# A helical minibinder against an acidic site on inorganic diphosphatase

A surface made largely of acidic, glycine-rich loops offers a binder little hydrophobic area to bury. Its carboxylates and exposed backbone are well solvated, and a partner has to replace the water it displaces with suitable polar contacts. This was the problem posed by a site on an inorganic diphosphatase from Spirochaetota, for which an 84-residue minibinder was varied. All structures and binding outcomes described here were computed by modelling, and none was measured.

Target sequence: MTLTVFVEAEAGSRDKGLYDESTLARKGTRRALVPYPYPYGFVLGTPGGDDGECLDCFVITHRRLFAGREYRVEPIGILEMNENGEQDWKLLARLPDEEVPLANPGSAVDALRQDLSAFIHKIFTAYPDVRIEIGSILPATKAEAIVSSRMEAGDSAR

Starting binder: SPAERLYRVLRRARRRDPPDRGNATAGLARVIDRTIAALEGAPGVDDVRRRFDALRAGAPPSEIDLDDLERIVDRLDEVERRAQ

Modelled complex:
């Protein structure tokens, strides 16, 4: 499964661009408390979830990706996350031509989960009234099923 | 129920920090559009569609007033209840 991610925040940057998910127009910038550990944005064509917003994504890569750009990616997992009891899962993806060190079994996945969890908890310390719960990283097959469900019937949601 | 989903999405949009609210508002508008389509043919839905279209003509989806969208949700709730 190949997807397109629009990158909002570059790895190593504290700046997250704010973009209209429908038009891709840049609306502003938010400054995070710590740098993003990976490029971060949203998956184009995934407004089919219950809240009509696109699915968020971290791109696990050693390459420099630029904010305001689109990149082709492949799902490698999905991070379970709740915000104030509501589901707010994050897709994990790779560039198609880059082998990801995540390839496997428990320890690499656990290290990535801990890295992402530490980042997420740190940026949410700016919002003391928000309760964040981080779950497991689910495998690529589950991630693909979730992405497909967000594309809606024929991806015709407007 | 569709109306319950709409109110849930509306409440989530209202909780967003104003600079971050735009995509949640556009999301609500998208879920409203789906709900209108799913209720096609129900008495009253065409009036809701006209009112919703007027709102969309007046602003980009991310900039529609949430109070105006709430009125649309209230009307869809009524249409849904009458269809049952």
């Amino acid at each position: 499964m190949t997807l397109t991610v629009f990158v909002e925040a570059e790895a190593g940057s504290r700046d997250k661009g704010l973009y209209d998910e429908s038009t891709l127009a840049r609306k502003g910038t938010r400054r995070a408390l710590v740098p993003y550990p990976y490029p971060y944005g949203f998956v184009l064509g995934t407004p089919g979830g219950d809240d009509g917003e696109c699915l968020d994504c971290f791109v696990i890569t050693h390459r420099r990706l630029f904010a305001g750009r689109e990149y082709r990616v492949e799902p490698i997992g999905i991070l379970e996350m709740n915000e104030n009891g509501e589901q707010d899962w994050k897709l994990l993806a790779r560039l198609p031509d880059e082998e990801v060190p995540l390839a496997n079994p428990g320890s690499a996945v656990d290290a990535l989960r801990q890295d992402l969890s530490a980042f997420i908890h740190k940026i949410f310390t700016a919002y003391p009234d928000v309760r964040i719960e981080i779950g497991s990283i689910l495998p690529a097959t589950k991630a693909e099923a979730i992405v497909s469900s967000r594309m809606e019937a024929g991806d015709s949601a407007r | 129920s569709p109306a319950e989903r709409l109110y849930r999405v509306l409440r989530r949009a209202r909780r967003r920090d104003p600079p971050d609210r735009g995509n949640a508002t556009a999301g609500l508008a998208r879920v409203i559009d789906r709900t209108i389509a799913a209720l096609e043919g129900a008495p009253g839905v065409d009036d809701v569609r006209r009112r919703f279209d007027a709102l969309r003509a007046g602003a980009p989806p991310s900039e529609i007033d949430l109070d105006d969208l709430e009125r649309i949700v209230d009307r869809l709730d009524e249409v849904e209840r009458r269809a049952q």

The site comprised the target's loop from Pro47 to Glu53, its stretch from Leu18 to Ser22, its strand residues Lys27 and Arg30, and a patch around Glu86. The binder approached with helix 1, helix 2, the loop between them and a later loop. Each variant was made from the best design so far, called the incumbent, and compared with it. Mutations always refer to the binder.

## Helix 2 and the target's acidic loop

The first variant combined V31Y and E63W. Binder Val31 had rested against target Asp51, and binder Glu63 had formed a salt bridge with target Lys27. The pair was predicted to destabilize the complex severely, and no reliable binding arrangement emerged. Tyrosine may have crowded the acidic loop, while tryptophan could not keep the ion pair, but the two effects were not separated.

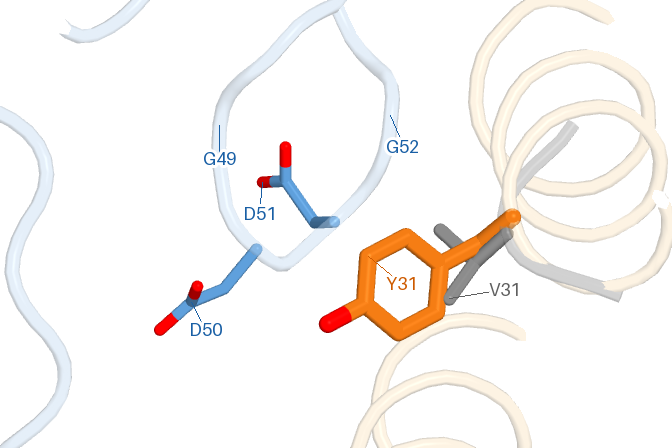
V31Y overlaid on the earlier pose near target Gly49 to Gly52, with the old side chain in gray, the new one in orange and target residues in blue. Each close-up shows one of several predicted models, with close polar atoms joined by dashes; a bond that most other predictions lack is treated as absent in the text.

G27P and R34K came next. Binder Gly27 had lightly contacted target Asp51, Gly52 and Glu53, while binder Arg34 had lain against Gly48 and hydrogen-bonded to the backbone of Pro47 and Gly49. A large destabilization was predicted, with the binder's placement left uncertain. Proline tends to disrupt a helix, and lysine keeps arginine's charge without its broad array of hydrogen-bond donors, so either could have been responsible.

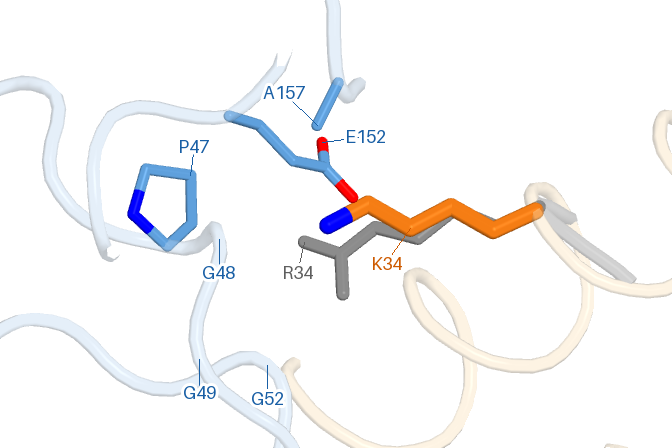
R34K overlaid on the earlier pose, with target Pro47, Gly48, Gly49 and Gly52.

G27L changed the same glycine alone, at its approach to target Asp51 through Glu53. This variant was predicted to destabilize the complex greatly and could not be docked with confidence. Leucine normally suits a helix, which suggested that the difficulty was a lack of room against the target's loop.

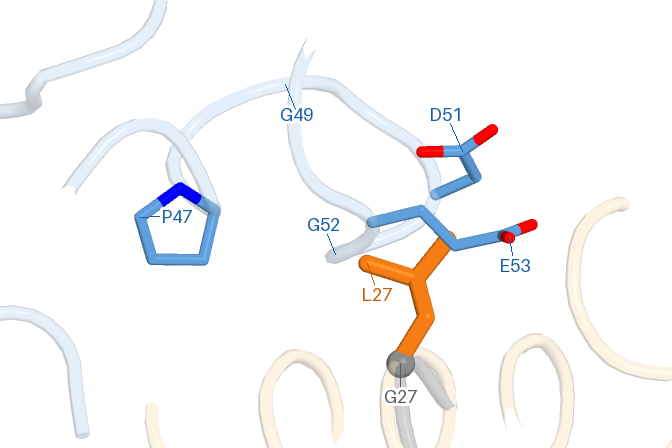
G27L overlaid on the earlier pose, with target Pro47, Gly49, Asp51, Gly52 and Glu53.

D33L replaced a helix 2 aspartate that had no persistent contact with the target. The mutation was predicted to stabilize the complex, and this variant became the incumbent. Leu33 made no lasting contact either, so the contacts did not explain the gain. Better helix propensity, or the removal of a negative charge near an acidic site, may have contributed.

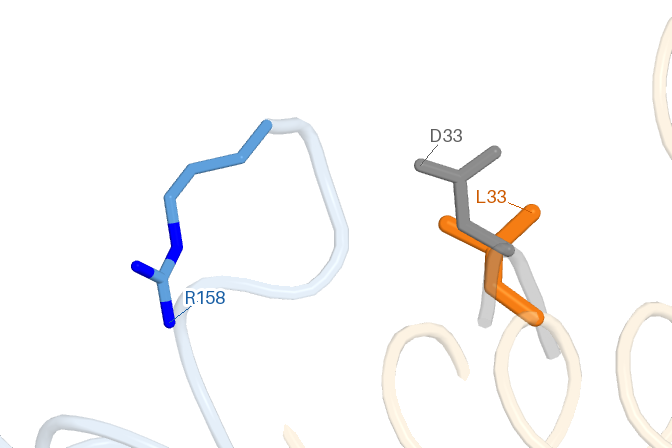
D33L, with target Arg158.

## The two helices along Asp50 to Glu53

A24H enlarged a helix 2 alanine that had only grazed target Glu53. The complex was predicted to be destabilized. His24 lay against Glu53 and hydrogen-bonded to it, but binder Arg16 lost its salt bridge to that residue and paired with target Glu83 instead. The new bond thus appeared to come at the expense of a more useful interaction.

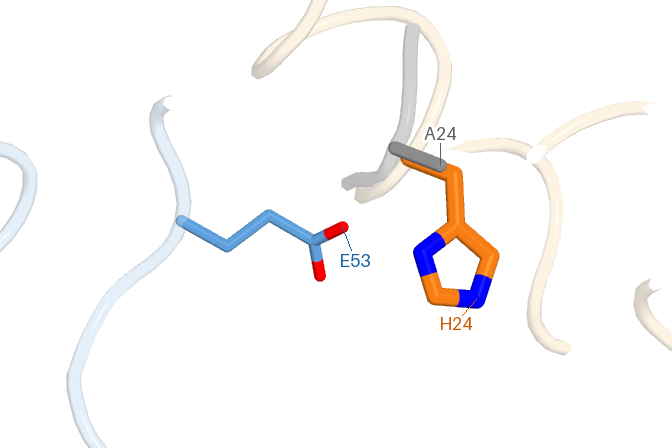
A24H, with target Glu53.

V9N and P19M were introduced together. Val9, in the binder's helix 1, had leaned on target Asp51, and Pro19, in the following loop, had brushed target Leu18. This combination was predicted to stabilize the complex and was carried forward, alongside D33L, as the new incumbent. Asn9 kept the contact with Asp51 and added a hydrogen bond to the backbone of target Asp50, while Met19 remained marginal to Leu18. An amide plausibly suited this polar loop better than valine, although neither mutation was tested alone.

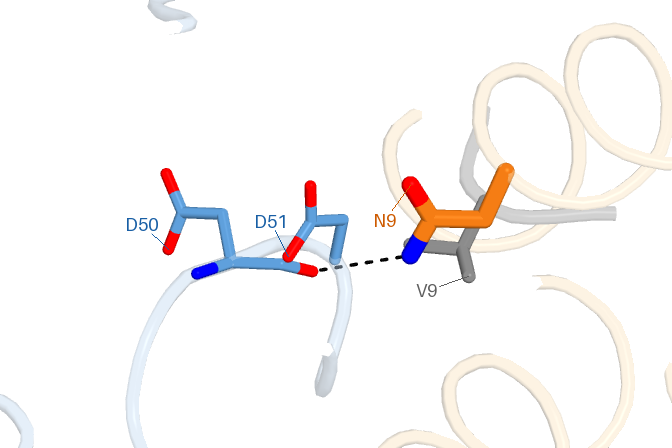
V9N, with target Asp50 and Asp51.

R30N shortened a binder arginine that had lain along target Pro47 and hydrogen-bonded to the backbone of Gly52. Destabilization was predicted. Asn30 retained the hydrogen bond but no longer reached Pro47. Elsewhere, binder Arg34 gained a bond to the backbone of target Gly48, while binder Arg8 and Asp20 lost their close contacts with target Glu86 and Leu18, respectively. Arginine's length and positive charge probably mattered in addition to its hydrogen bonding.

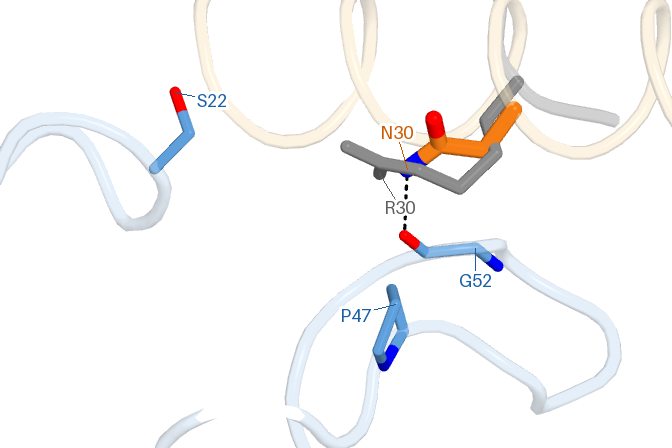
R30N, with target Ser22, Pro47 and Gly52.

G27Q placed a polar side chain where the binder's glycine skimmed target Asp51, Gly52 and Glu53. It was predicted to destabilize the complex heavily, leaving no dependable model of the bound state. Since polar glutamine fared like nonpolar leucine, size was the likeliest obstacle at this position.

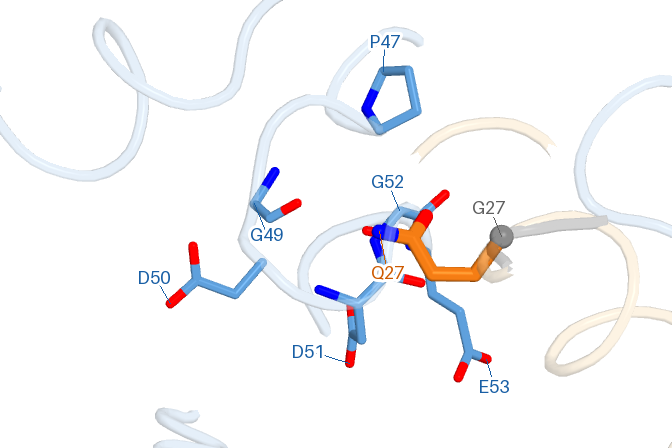
G27Q overlaid on the earlier pose, with target Pro47 and Gly49 to Glu53.

## The loop between the helices and its flanks

The next variant carried R15D and A24I. In the incumbent, binder Arg15 had only a slight contact with target Asn84, as did binder Ala24 with target Glu53. The prediction was a major destabilization, without a well-defined binding mode. The charge reversal may have been repelled by the acidic surface, and the branched isoleucine may have crowded Glu53. Their shares could not be assigned.

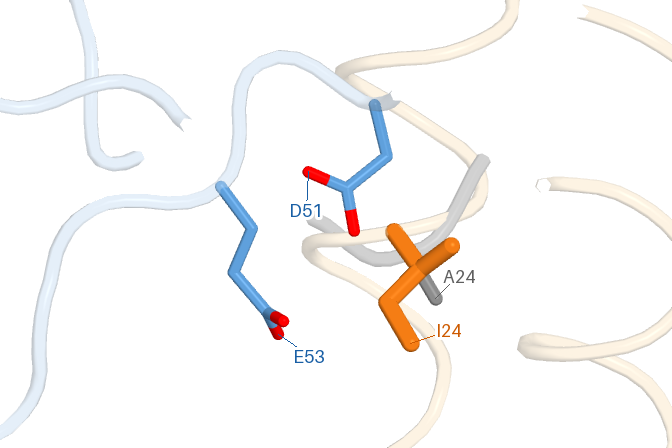
A24I, with target Asp51 and Glu53.

D20Y was paired with A24V. Binder Asp20 had contacted target Leu18 and Arg30, forming a salt bridge with the latter, and binder Ala24 had sat at the edge of target Glu53. Together the mutations were predicted to destabilize the complex sharply. Tyr20 still lay against Leu18 and Arg30 but could not form the salt bridge, and Val24 hardly engaged Glu53. Binder Arg16 also lost its bridge to Glu53, and binder Asn9 its close contact with target Asp51. The lost ion pairs were a plausible cause, and the change at Arg16 echoed that seen with His24.

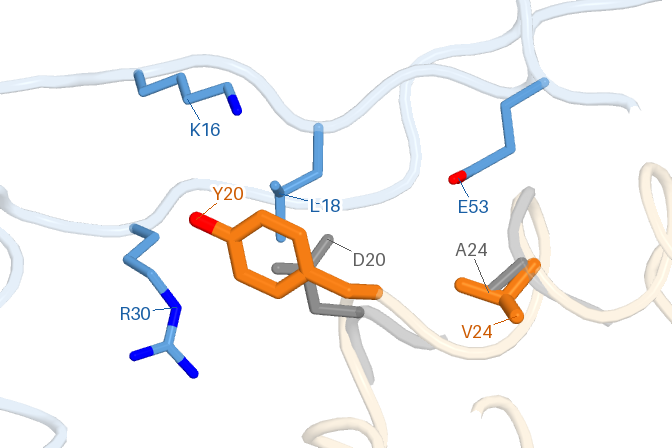
D20Y and A24V, with target Lys16, Leu18, Arg30 and Glu53.

R16L and L28M altered the binder's salt-bridge partner for target Glu53 and a helix 2 leucine in faint contact with target Asp51. The complex was predicted to be far less stable, and the binder's position was unresolved. Removing the charge at position 16 seemed the more likely cause, though an effect of Met28 was not excluded.

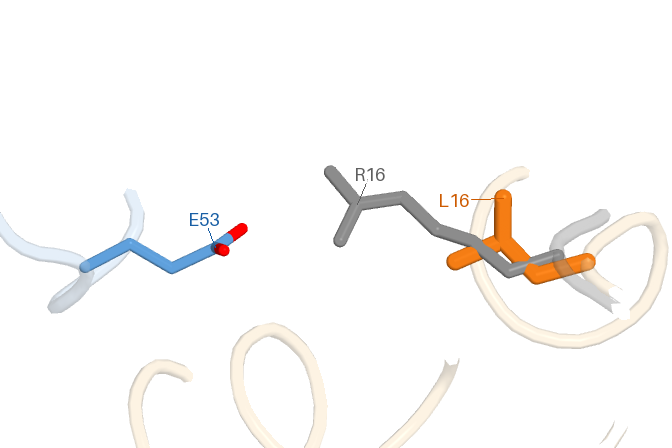
R16L overlaid on the earlier pose, with target Glu53.

N23F and V31R both fell in helix 2. Binder Asn23 had hydrogen-bonded to the backbone of target Tyr19 and Glu21 while resting on Glu21, and binder Val31 had abutted target Asp51. These changes were predicted to destabilize the complex substantially, and no trustworthy arrangement was found. A phenylalanine side chain cannot supply those hydrogen bonds. Arg31, despite its complementary charge, may have been too large, as suspected for Tyr31, but neither was examined in isolation.

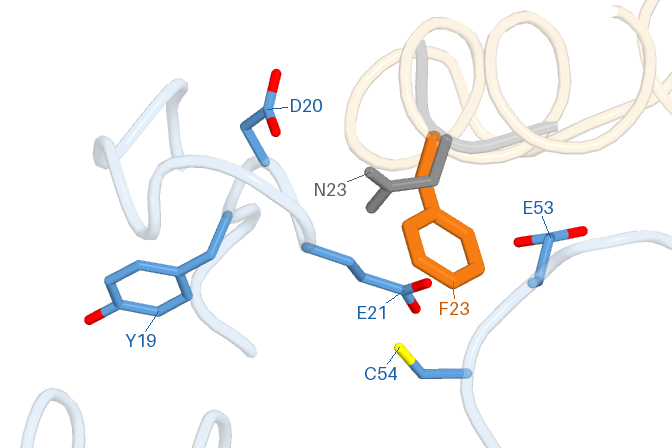
N23F overlaid on the earlier pose, with target Tyr19, Asp20, Glu21 and Glu53.

## The Ser62–Glu63 loop and helix 2

E63D shortened a binder glutamate whose contact with target Lys27 was only tenuous in the incumbent. The predicted stability was essentially unchanged, and the incumbent was retained. Asp63 had no consistent target contact, suggesting that this peripheral interaction contributed little.

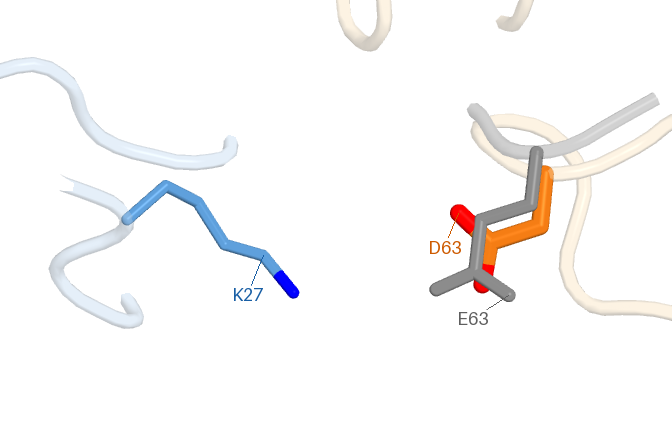
E63D, with target Lys27.

S62D changed the neighboring serine, which had been just within reach of target Asp20. This mutation was predicted to destabilize the complex. It brought the new carboxylate close to that of the target's aspartate, making charge repulsion the probable reason.

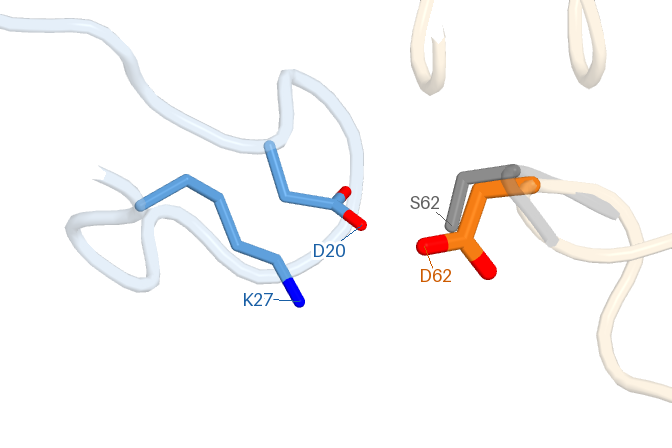
S62D, with target Asp20 and Lys27.

A24M and R34V were also tested as a pair. Binder Ala24 had glanced against target Glu53, and binder Arg34 had covered target Gly48 while bonding to the backbone of Pro47 and Gly49. A severe destabilization was predicted, with no credible bound geometry. Valine could not reproduce those bonds, and methionine added bulk beside Glu53, so both may have contributed.

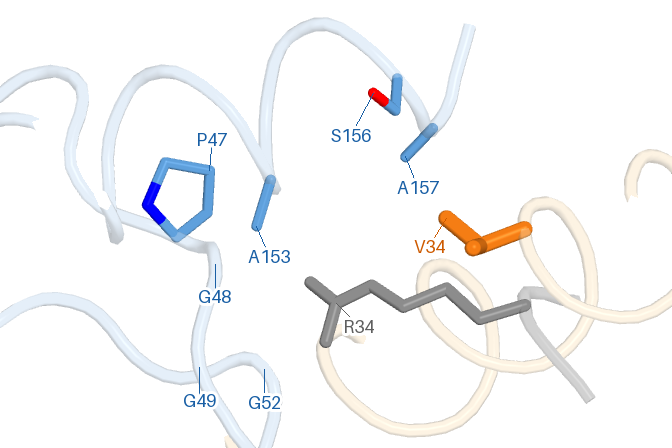
R34V, with target Pro47, Gly48, Gly49 and Gly52.

## What the target wants from a binder

The best design overall carried V9N, P19M and D33L. It was predicted to form a far more stable complex than the starting binder, and its interface was modelled with confidence.

Final binder: SPAERLYRNLRRARRRDPMDRGNATAGLARVILRTIAALEGAPGVDDVRRRFDALRAGAPPSEIDLDDLERIVDRLDEVERRAQ

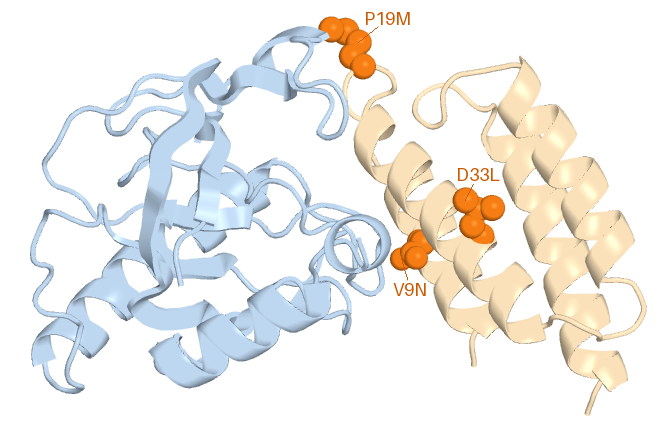
The final complex, with the target in pale blue, the binder in pale orange and side chains that differ from the start as orange spheres.

The predictions favored positive charges facing the target's carboxylates. In the final model, binder Arg5 paired with target Asp50, Arg8 with Glu86, and Arg16 with Glu53. The target's Arg30 called for the reverse, and was met by binder Asp17 and Asp20. Exposed target backbone was served by arginines at binder positions 30 and 34 and asparagines at 9 and 23. Of these, only position 30 was mutated alone, so the case for the others rested on their contacts and on paired mutations.

Close to the acidic loop, the predictions favored small binder side chains: glycine at 27, alanine at 24 and, less certainly, valine at 31. Leucine was preferred to aspartate at 33 despite lacking a stable target contact, and position 63 accepted either acidic residue. The changes to avoid were added bulk against target Asp51 to Glu53, a negative charge beside target Asp20, and new contacts that displaced an existing salt bridge.